# Fitting a minibinder to an HNH endonuclease

This site on an HNH endonuclease from Hyphomicrobiales posed a mixed chemical problem. Greasy and aromatic side chains lay along a helix and nearby loops, interspersed with charged groups. A binder had to cover the nonpolar surface while leaving those charges either a partner or access to water.

Target sequence: MNTETRRIYTLILFHRQGGQCCYCRRFMTISYEPRERRRPQAATLEHLRRRADGGKDHRDNFAVACKKCNDSRGRHDWLFYASLKRDEF

Starting minibinder, 94 residues: NLEPEDLKELAEVALFLFALQEGRKEDPKVVKKKVKNYKKEFAKILKKAKKEPKLSKASKKKLSEALKKILEGGGNMDEKMKNFIAIFKKAVAQ

The predicted pose of the binder on its target:
């Protein structure tokens, strides 16, 4: 997926999610500055189903997560990782 | 590739970012009126748009850069928004 399309979907989903990470629900920041994009609260485009598991570069497979959660998820299934982040337990 | 629904959502994002930045320094009533007027412009553009617009790589880049300027804030927000609308209109008419 090209850079411009990734940026556009990141903004669309950021707005749709009320600026909140799809996993931890904390408010994220969004910026094109490299320093700001490295911050743990920075918004990142997330593949819900990983490419290795057959996930597609399609709008239905995207969400926005903060960099901290994106880095922490690693190779975990997204639904499993989401359940780990819930406070309901 | 961007779908027609994505273009509508992109317009909504531009309106949201404009309202966020302009709202930092303007009367909420003034901001609401401007947003309403810009919404009407987007609706008109989208009504005339092709069912399957072919957005070039150059058009996507211009749209992304125009959104970046709105996101950064400062300066003349109306000028930045009008620039985005002009690029958006041209891109969806292709």
């Amino acid at each position: 997926m090209n850079t411009e399309t990734r940026r556009i979907y990141t903004l669309i989903l950021f707005h749709r999610q009320g600026g909140q990470c799809c996993y931890c629900r904390r408010f994220m920041t969004i910026s094109y500055e490299p320093r700001e994009r490295r911050r743990p609260q920075a918004a990142t485009l997330e593949h819900l189903r990983r490419r290795a598991d057959g996930g597609k570069d399609h709008r239905d497979n995207f969400a926005v997560a903060c960099k901290k959660c994106n880095d922490s998820r690693g190779r975990h299934d997204w639904l499993f990782y989401a359940s780990l982040k819930r406070d309901e337990f | 590739n961007l779908e027609p629904e994505d273009l509508k959502e992109l317009a909504e994002v531009a309106l949201f970012l404009f309202a966020l930045q302009e709202g930092r320094k303007e009367d909420p009533k003034v901001v609401k009126k401007k947003v309403k007027n810009y919404k009407k412009e987007f609706a008109k553009i989208l009504k005339k748009a092709k069912k399957e617009p072919k957005l070039s790589k150059a058009s996507k880049k211009k749209l992304s850069e125009a959104l970046k300027k709105i996101l950064e804030g400062g300066g003349n927000m109306d000028e930045k928004m009008k620039n985005f609308i002009a690029i958006f209109k041209k891109a969806v008419a292709q």

The structures and the effects on binding were all computed, with each verdict drawn from a model's assessment of the interface and none from measurement.

In the starting model, the binder's opening loop and helix 1 lay against target I8, Y9, L11, I12 and H15, and formed salt bridges with target R16 and R59. Binder helix 3 met target E4, L11, I30 and Y32. Each mutant was compared with the baseline, meaning the best design up to that point.

## 1. K68M

Binder K68, in helix 3, rested against target Y32. Changing it to methionine likely favored complex formation, and this mutant became the baseline.

M68 kept the contact with target Y32 and added target I30, although binder S64 lost its hydrogen bond to target E4. A flexible, uncharged side chain probably suited this nonpolar patch better than lysine did.

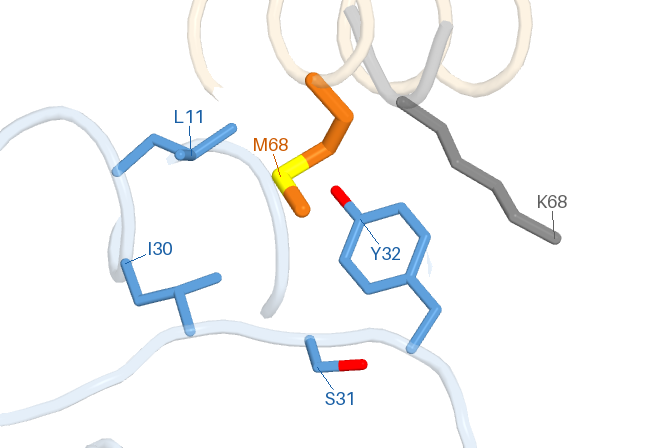
K68M beside target L11, I30, S31 and Y32, with the old side chain in gray, the new one in orange and target residues in blue. Here and below, any dashes link polar atoms that lie close in one sampled model; the discussion ignores those that don't recur across predictions.

## 2. L71R

One turn along helix 3, L71 lay against target I30. When L71R was introduced, predicted binding improved, and the change was kept.

The arginine only grazed target F14 and I30, which hardly explained the gain. Elsewhere, binder K60 now met target T5 and binder S64 met target Y32, so the helix may have settled differently.

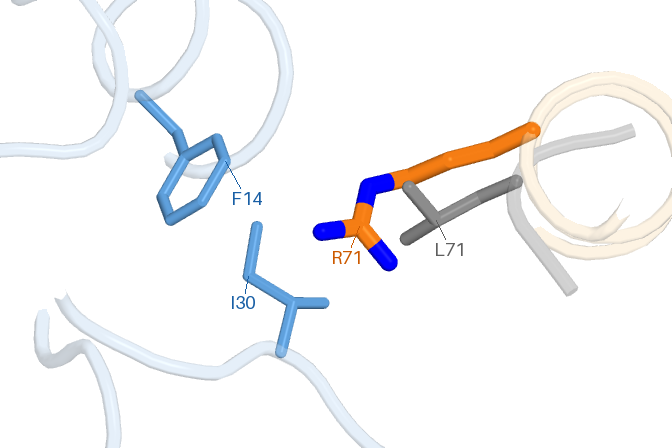
L71R with target F14 and I30.

## 3. V13H

V13, in helix 1, sat against target H15. Modelled binding after V13H was worse than that of the baseline, so valine stayed.

The histidine touched target L11 and H15 and hydrogen-bonded to the backbone of L11. Accommodating a larger, polar ring may have cost more than that bond repaid.

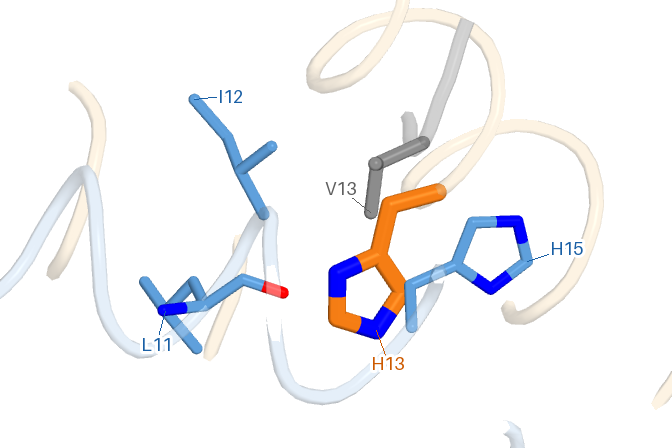
V13H with target L11, I12 and H15.

## 4. K60R

K60, in helix 3, touched target E4, T5 and I8 and hydrogen-bonded to T5. The K60R mutant underperformed the baseline in predicted binding and was dropped.

Arginine preserved the charge, the hydrogen bond and the contacts with target E4 and I8, but no longer packed against T5. Its broad, flat tip perhaps fitted less well than lysine's compact amine.

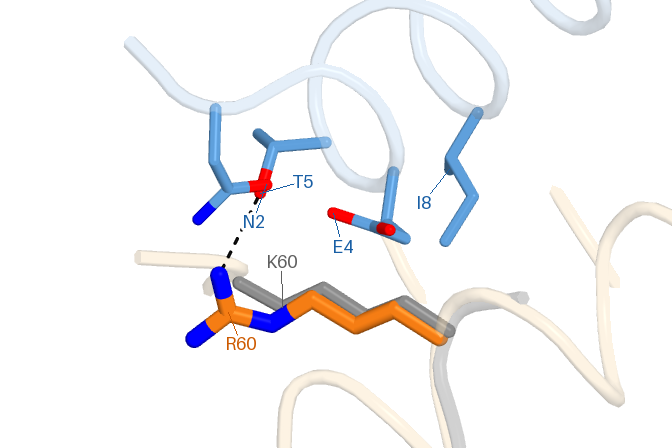
K60R with target N2, E4, T5 and I8.

## 5. K57T

K57, also in helix 3, leaned on target E4. Introduced into this binder, K57T was computed to be neutral for binding, and it was not adopted.

Threonine only brushed target N2 and E4, suggesting that the lysine's contact had contributed little.

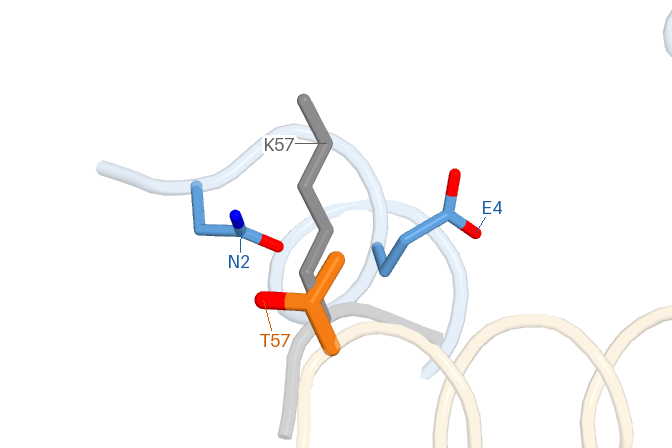
K57T with target N2 and E4.

## 6. K61Q

K61 was another helix 3 lysine touching target E4. K61Q likely left complex formation unaffected, and the baseline stood.

Glutamine removed the positive charge and scarcely reached target E4. Any attraction between the lysine and that glutamate appeared dispensable.

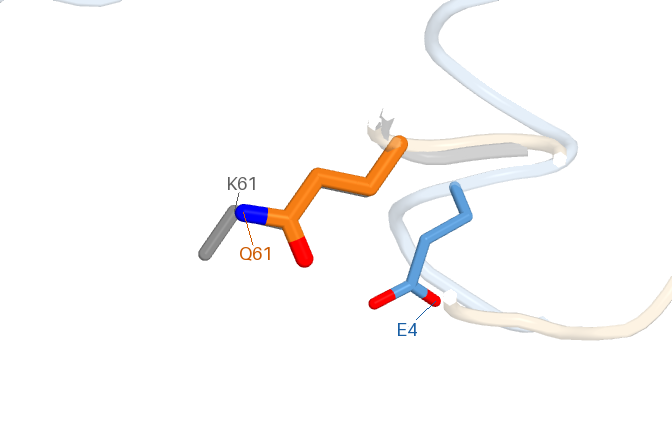
K61Q with target E4.

## 7. K61E

K61E reversed the charge of the same lysine beside target E4. With this change in place, predicted binding was essentially unchanged, and lysine was retained.

The new glutamate sat close to the like charge of target E4 without evident penalty. Positive, neutral and negative residues had thus fared alike here, perhaps because water screened the charges.

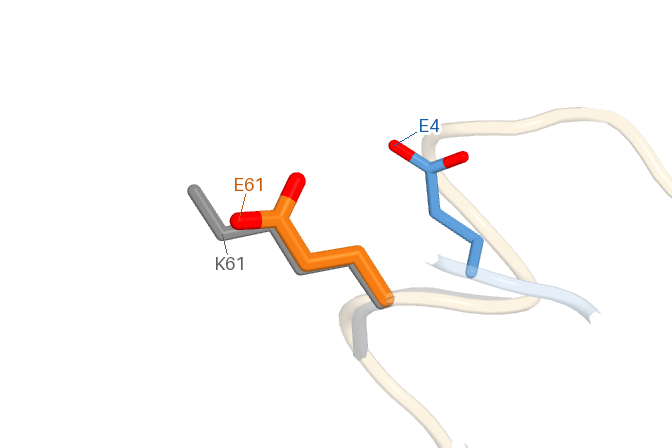
K61E with target E4.

## 8. M68K and R71S

This mutant combined M68K and R71S in helix 3, where M68 covered target I30 and Y32 and R71 skimmed target F14 and I30. Its computed binding was far worse than the baseline's, and both changes were rejected.

The binder could not be placed reliably on the target, leaving no contacts to interpret. Losing nonpolar cover over target I30 was a plausible cause, but this mutant could not divide the blame between the changes.

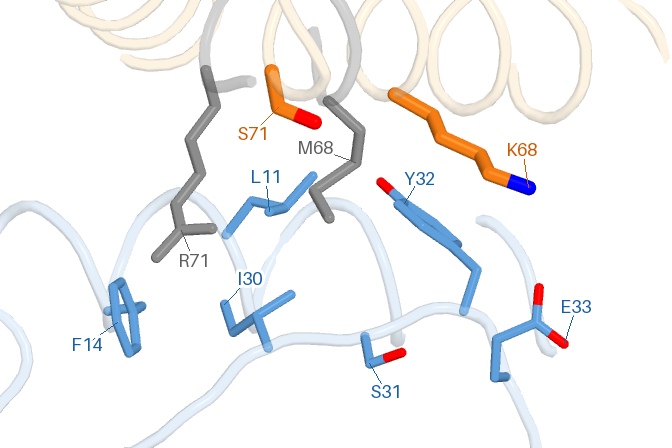
M68K and R71S with target L11, F14, I30, S31, Y32 and E33.

## 9. L2Y

L2, in the binder's opening loop, nestled against target I8 and Y9. The L2Y mutant fell far short of the baseline in predicted binding, so leucine remained.

Again the model gave no trustworthy arrangement of the complex. Tyrosine's longer, rigid side chain and polar hydroxyl may not have fitted where leucine did, though no contacts were available to confirm this.

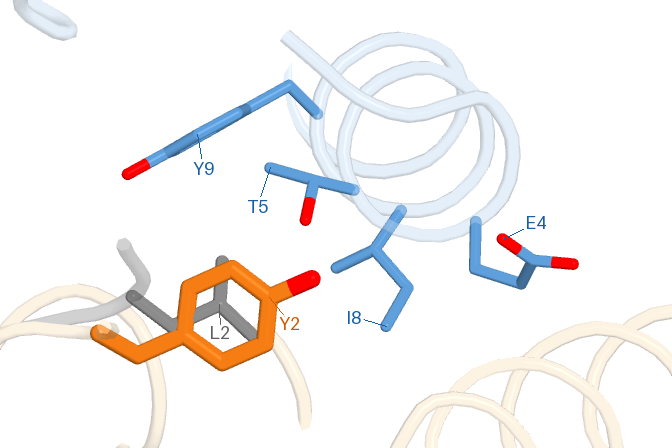
L2Y with target E4, T5, I8 and Y9.

## 10. F16H

F16, in helix 1, lay against target H15. F16H was a predicted improvement for binding and joined the baseline.

The new histidine held no consistent contact with the target, while binder N1 gained a backbone hydrogen bond to target Y9. A more polar ring may have suited the rim of the interface, but the local contacts did not explain the result.

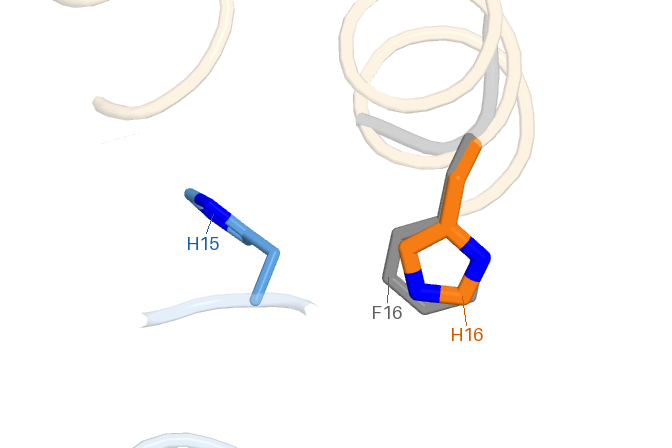
F16H with target H15.

## 11. S64I

S64, in helix 3, touched target Y32. S64I likely made no real difference to complex formation, and serine was kept.

Isoleucine reached target E4, R7, I8 and Y32, and binder K60 picked up target I8. However, binder N1 lost its hydrogen bond to target Y9, and binder E5 lost its salt bridge to target R59. The local gains and distant losses may have cancelled.

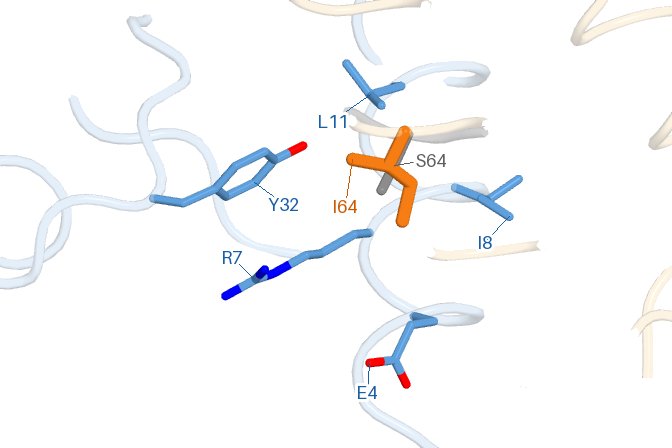
S64I with target E4, R7, I8, L11 and Y32.

## 12. M68K

M68, spanning target I30 and Y32, was now returned to lysine on its own. When M68K entered the baseline, modelled binding weakened, so methionine stayed.

Lysine held on to target Y32 but lost I30, while binder K60 gained target I8. This mirrored mutant 1 and supported the inference that covering target I30 mattered. The larger drop in mutant 8 hinted that R71S had also done harm, although the baselines differed.

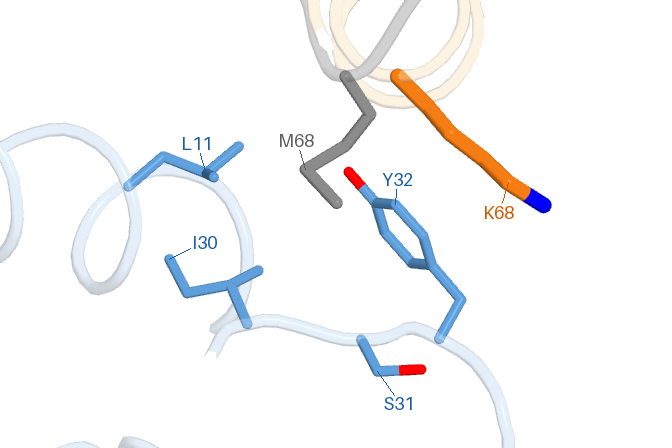
M68K with target L11, I30, S31 and Y32.

## 13. K60D

In this baseline, K60 touched target E4 and T5 and hydrogen-bonded to T5. Binding after K60D was predicted to be worse, and the change was discarded.

Aspartate also hydrogen-bonded to target T5, and it contacted target E4 and I8. A negative charge near E4 may have been unfavorable. Because arginine had also fared worse, lysine's shape and reach probably counted too.

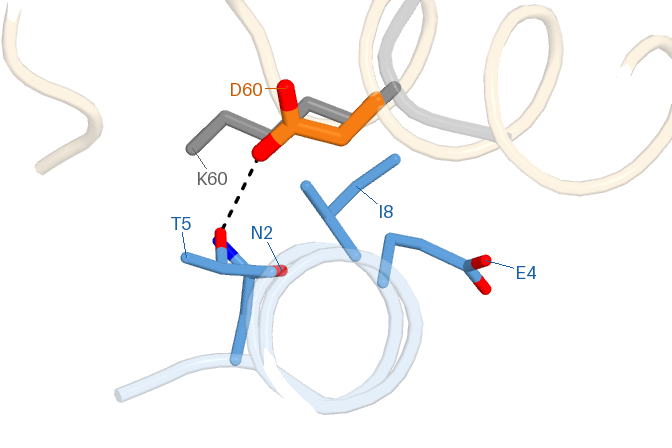
K60D with target N2, E4, T5 and I8.

## 14. L20K and L67V

L20K changed a helix 1 residue with no lasting target contact, while L67V shortened a helix 3 residue resting on target L11. The double mutant outperformed the baseline in computed binding, and both changes were carried forward.

K20 likewise had no regular target partner, and V67 still met target L11. Binder K60 gained target I8, and binder N1 lost its hydrogen bond to target Y9. Valine may have let the helix sit differently, or lysine may have suited the binder's surface, but neither change was tested alone.

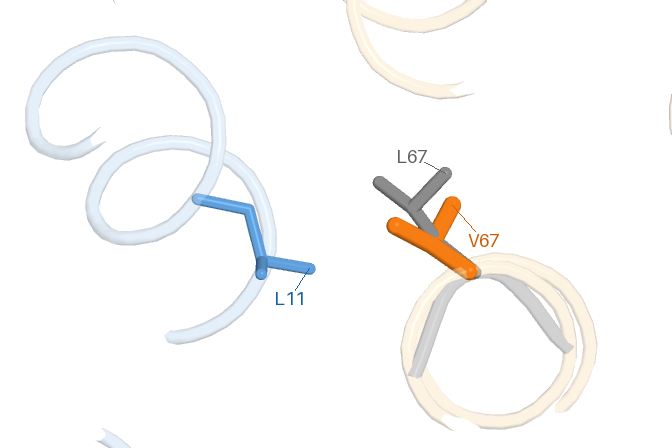
L67V with target L11.

## 15. H16Y

Binder H16 had by now come to rest against target H15. H16Y was a neutral change for predicted binding, so histidine remained.

Tyrosine also contacted target H15. Histidine had beaten phenylalanine and tyrosine now matched histidine, consistent with a preference for a ring bearing a polar group.

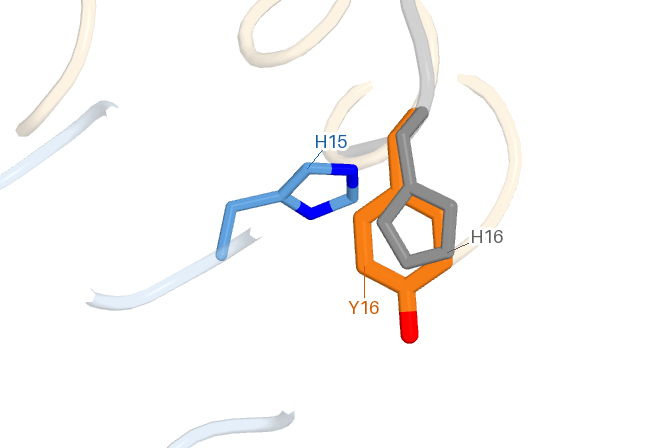
H16Y with target H15.

## 16. V13A

V13 still touched target H15 from helix 1. V13A likely left complex formation unaffected, and valine was retained.

Alanine maintained that contact, and binder R71 settled against target F14. Together with V13H, this suggested that the position tolerated a smaller nonpolar residue better than a larger polar one.

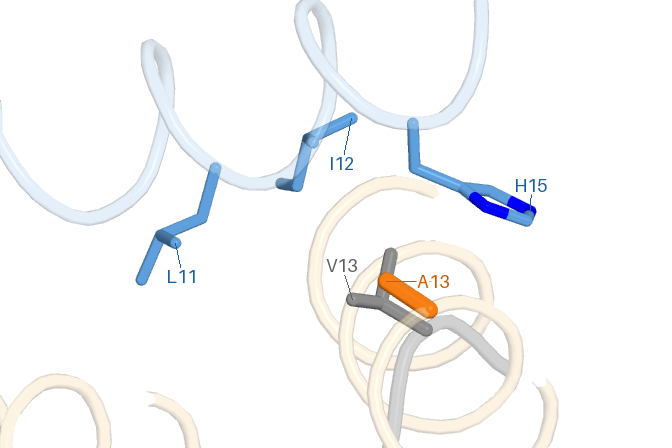
V13A with target L11, I12 and H15.

## The final design

The best design overall was mutant 14, carrying F16H, L20K, L67V, K68M and L71R. Its predicted binding was far better than that of the starting design, and its interface was modelled with confidence.

Final sequence: NLEPEDLKELAEVALHLFAKQEGRKEDPKVVKKKVKNYKKEFAKILKKAKKEPKLSKASKKKLSEAVMKIREGGGNMDEKMKNFIAIFKKAVAQ

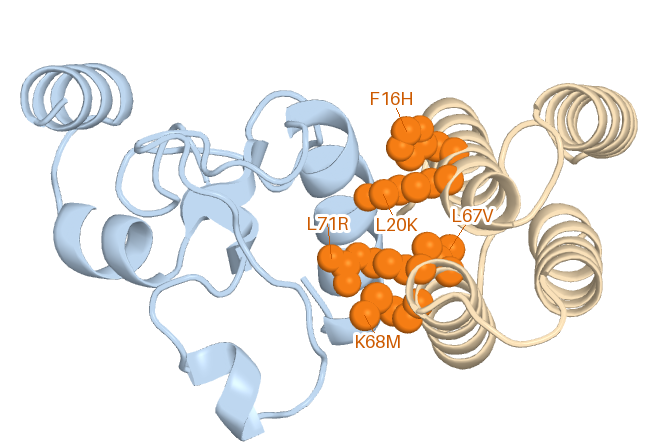
The final complex, with the target in pale blue, the binder in pale orange and side chains that differ from the start as orange spheres.

## What this target wants from a binder

The predictions favored well-fitted nonpolar side chains: binder L2 against target I8 and Y9, and binder M68 across target I30 and Y32. Between them, binder L10 met target I8 and I12, and binder V67 met target L11. Acidic binder residues E5, D6 and E9 paired with target R59, and E9 also with target R16. These acids and L10 were never varied, so their importance was inferred from contacts alone.

The predictions also favored lysine at binder position 60 beside target T5, a small nonpolar residue at binder 13, and histidine or tyrosine at binder 16. Arginine was preferred to leucine at 71 despite its scant contact, and K20 and V67 were supported only as a pair. Binder positions 57, 61 and 64 tolerated the changes tried.

In the binder, the models argued against tyrosine at 2, histidine at 13, arginine or aspartate at 60, and lysine at 68, especially alongside serine at 71. Extra contacts alone did not reliably improve predicted binding.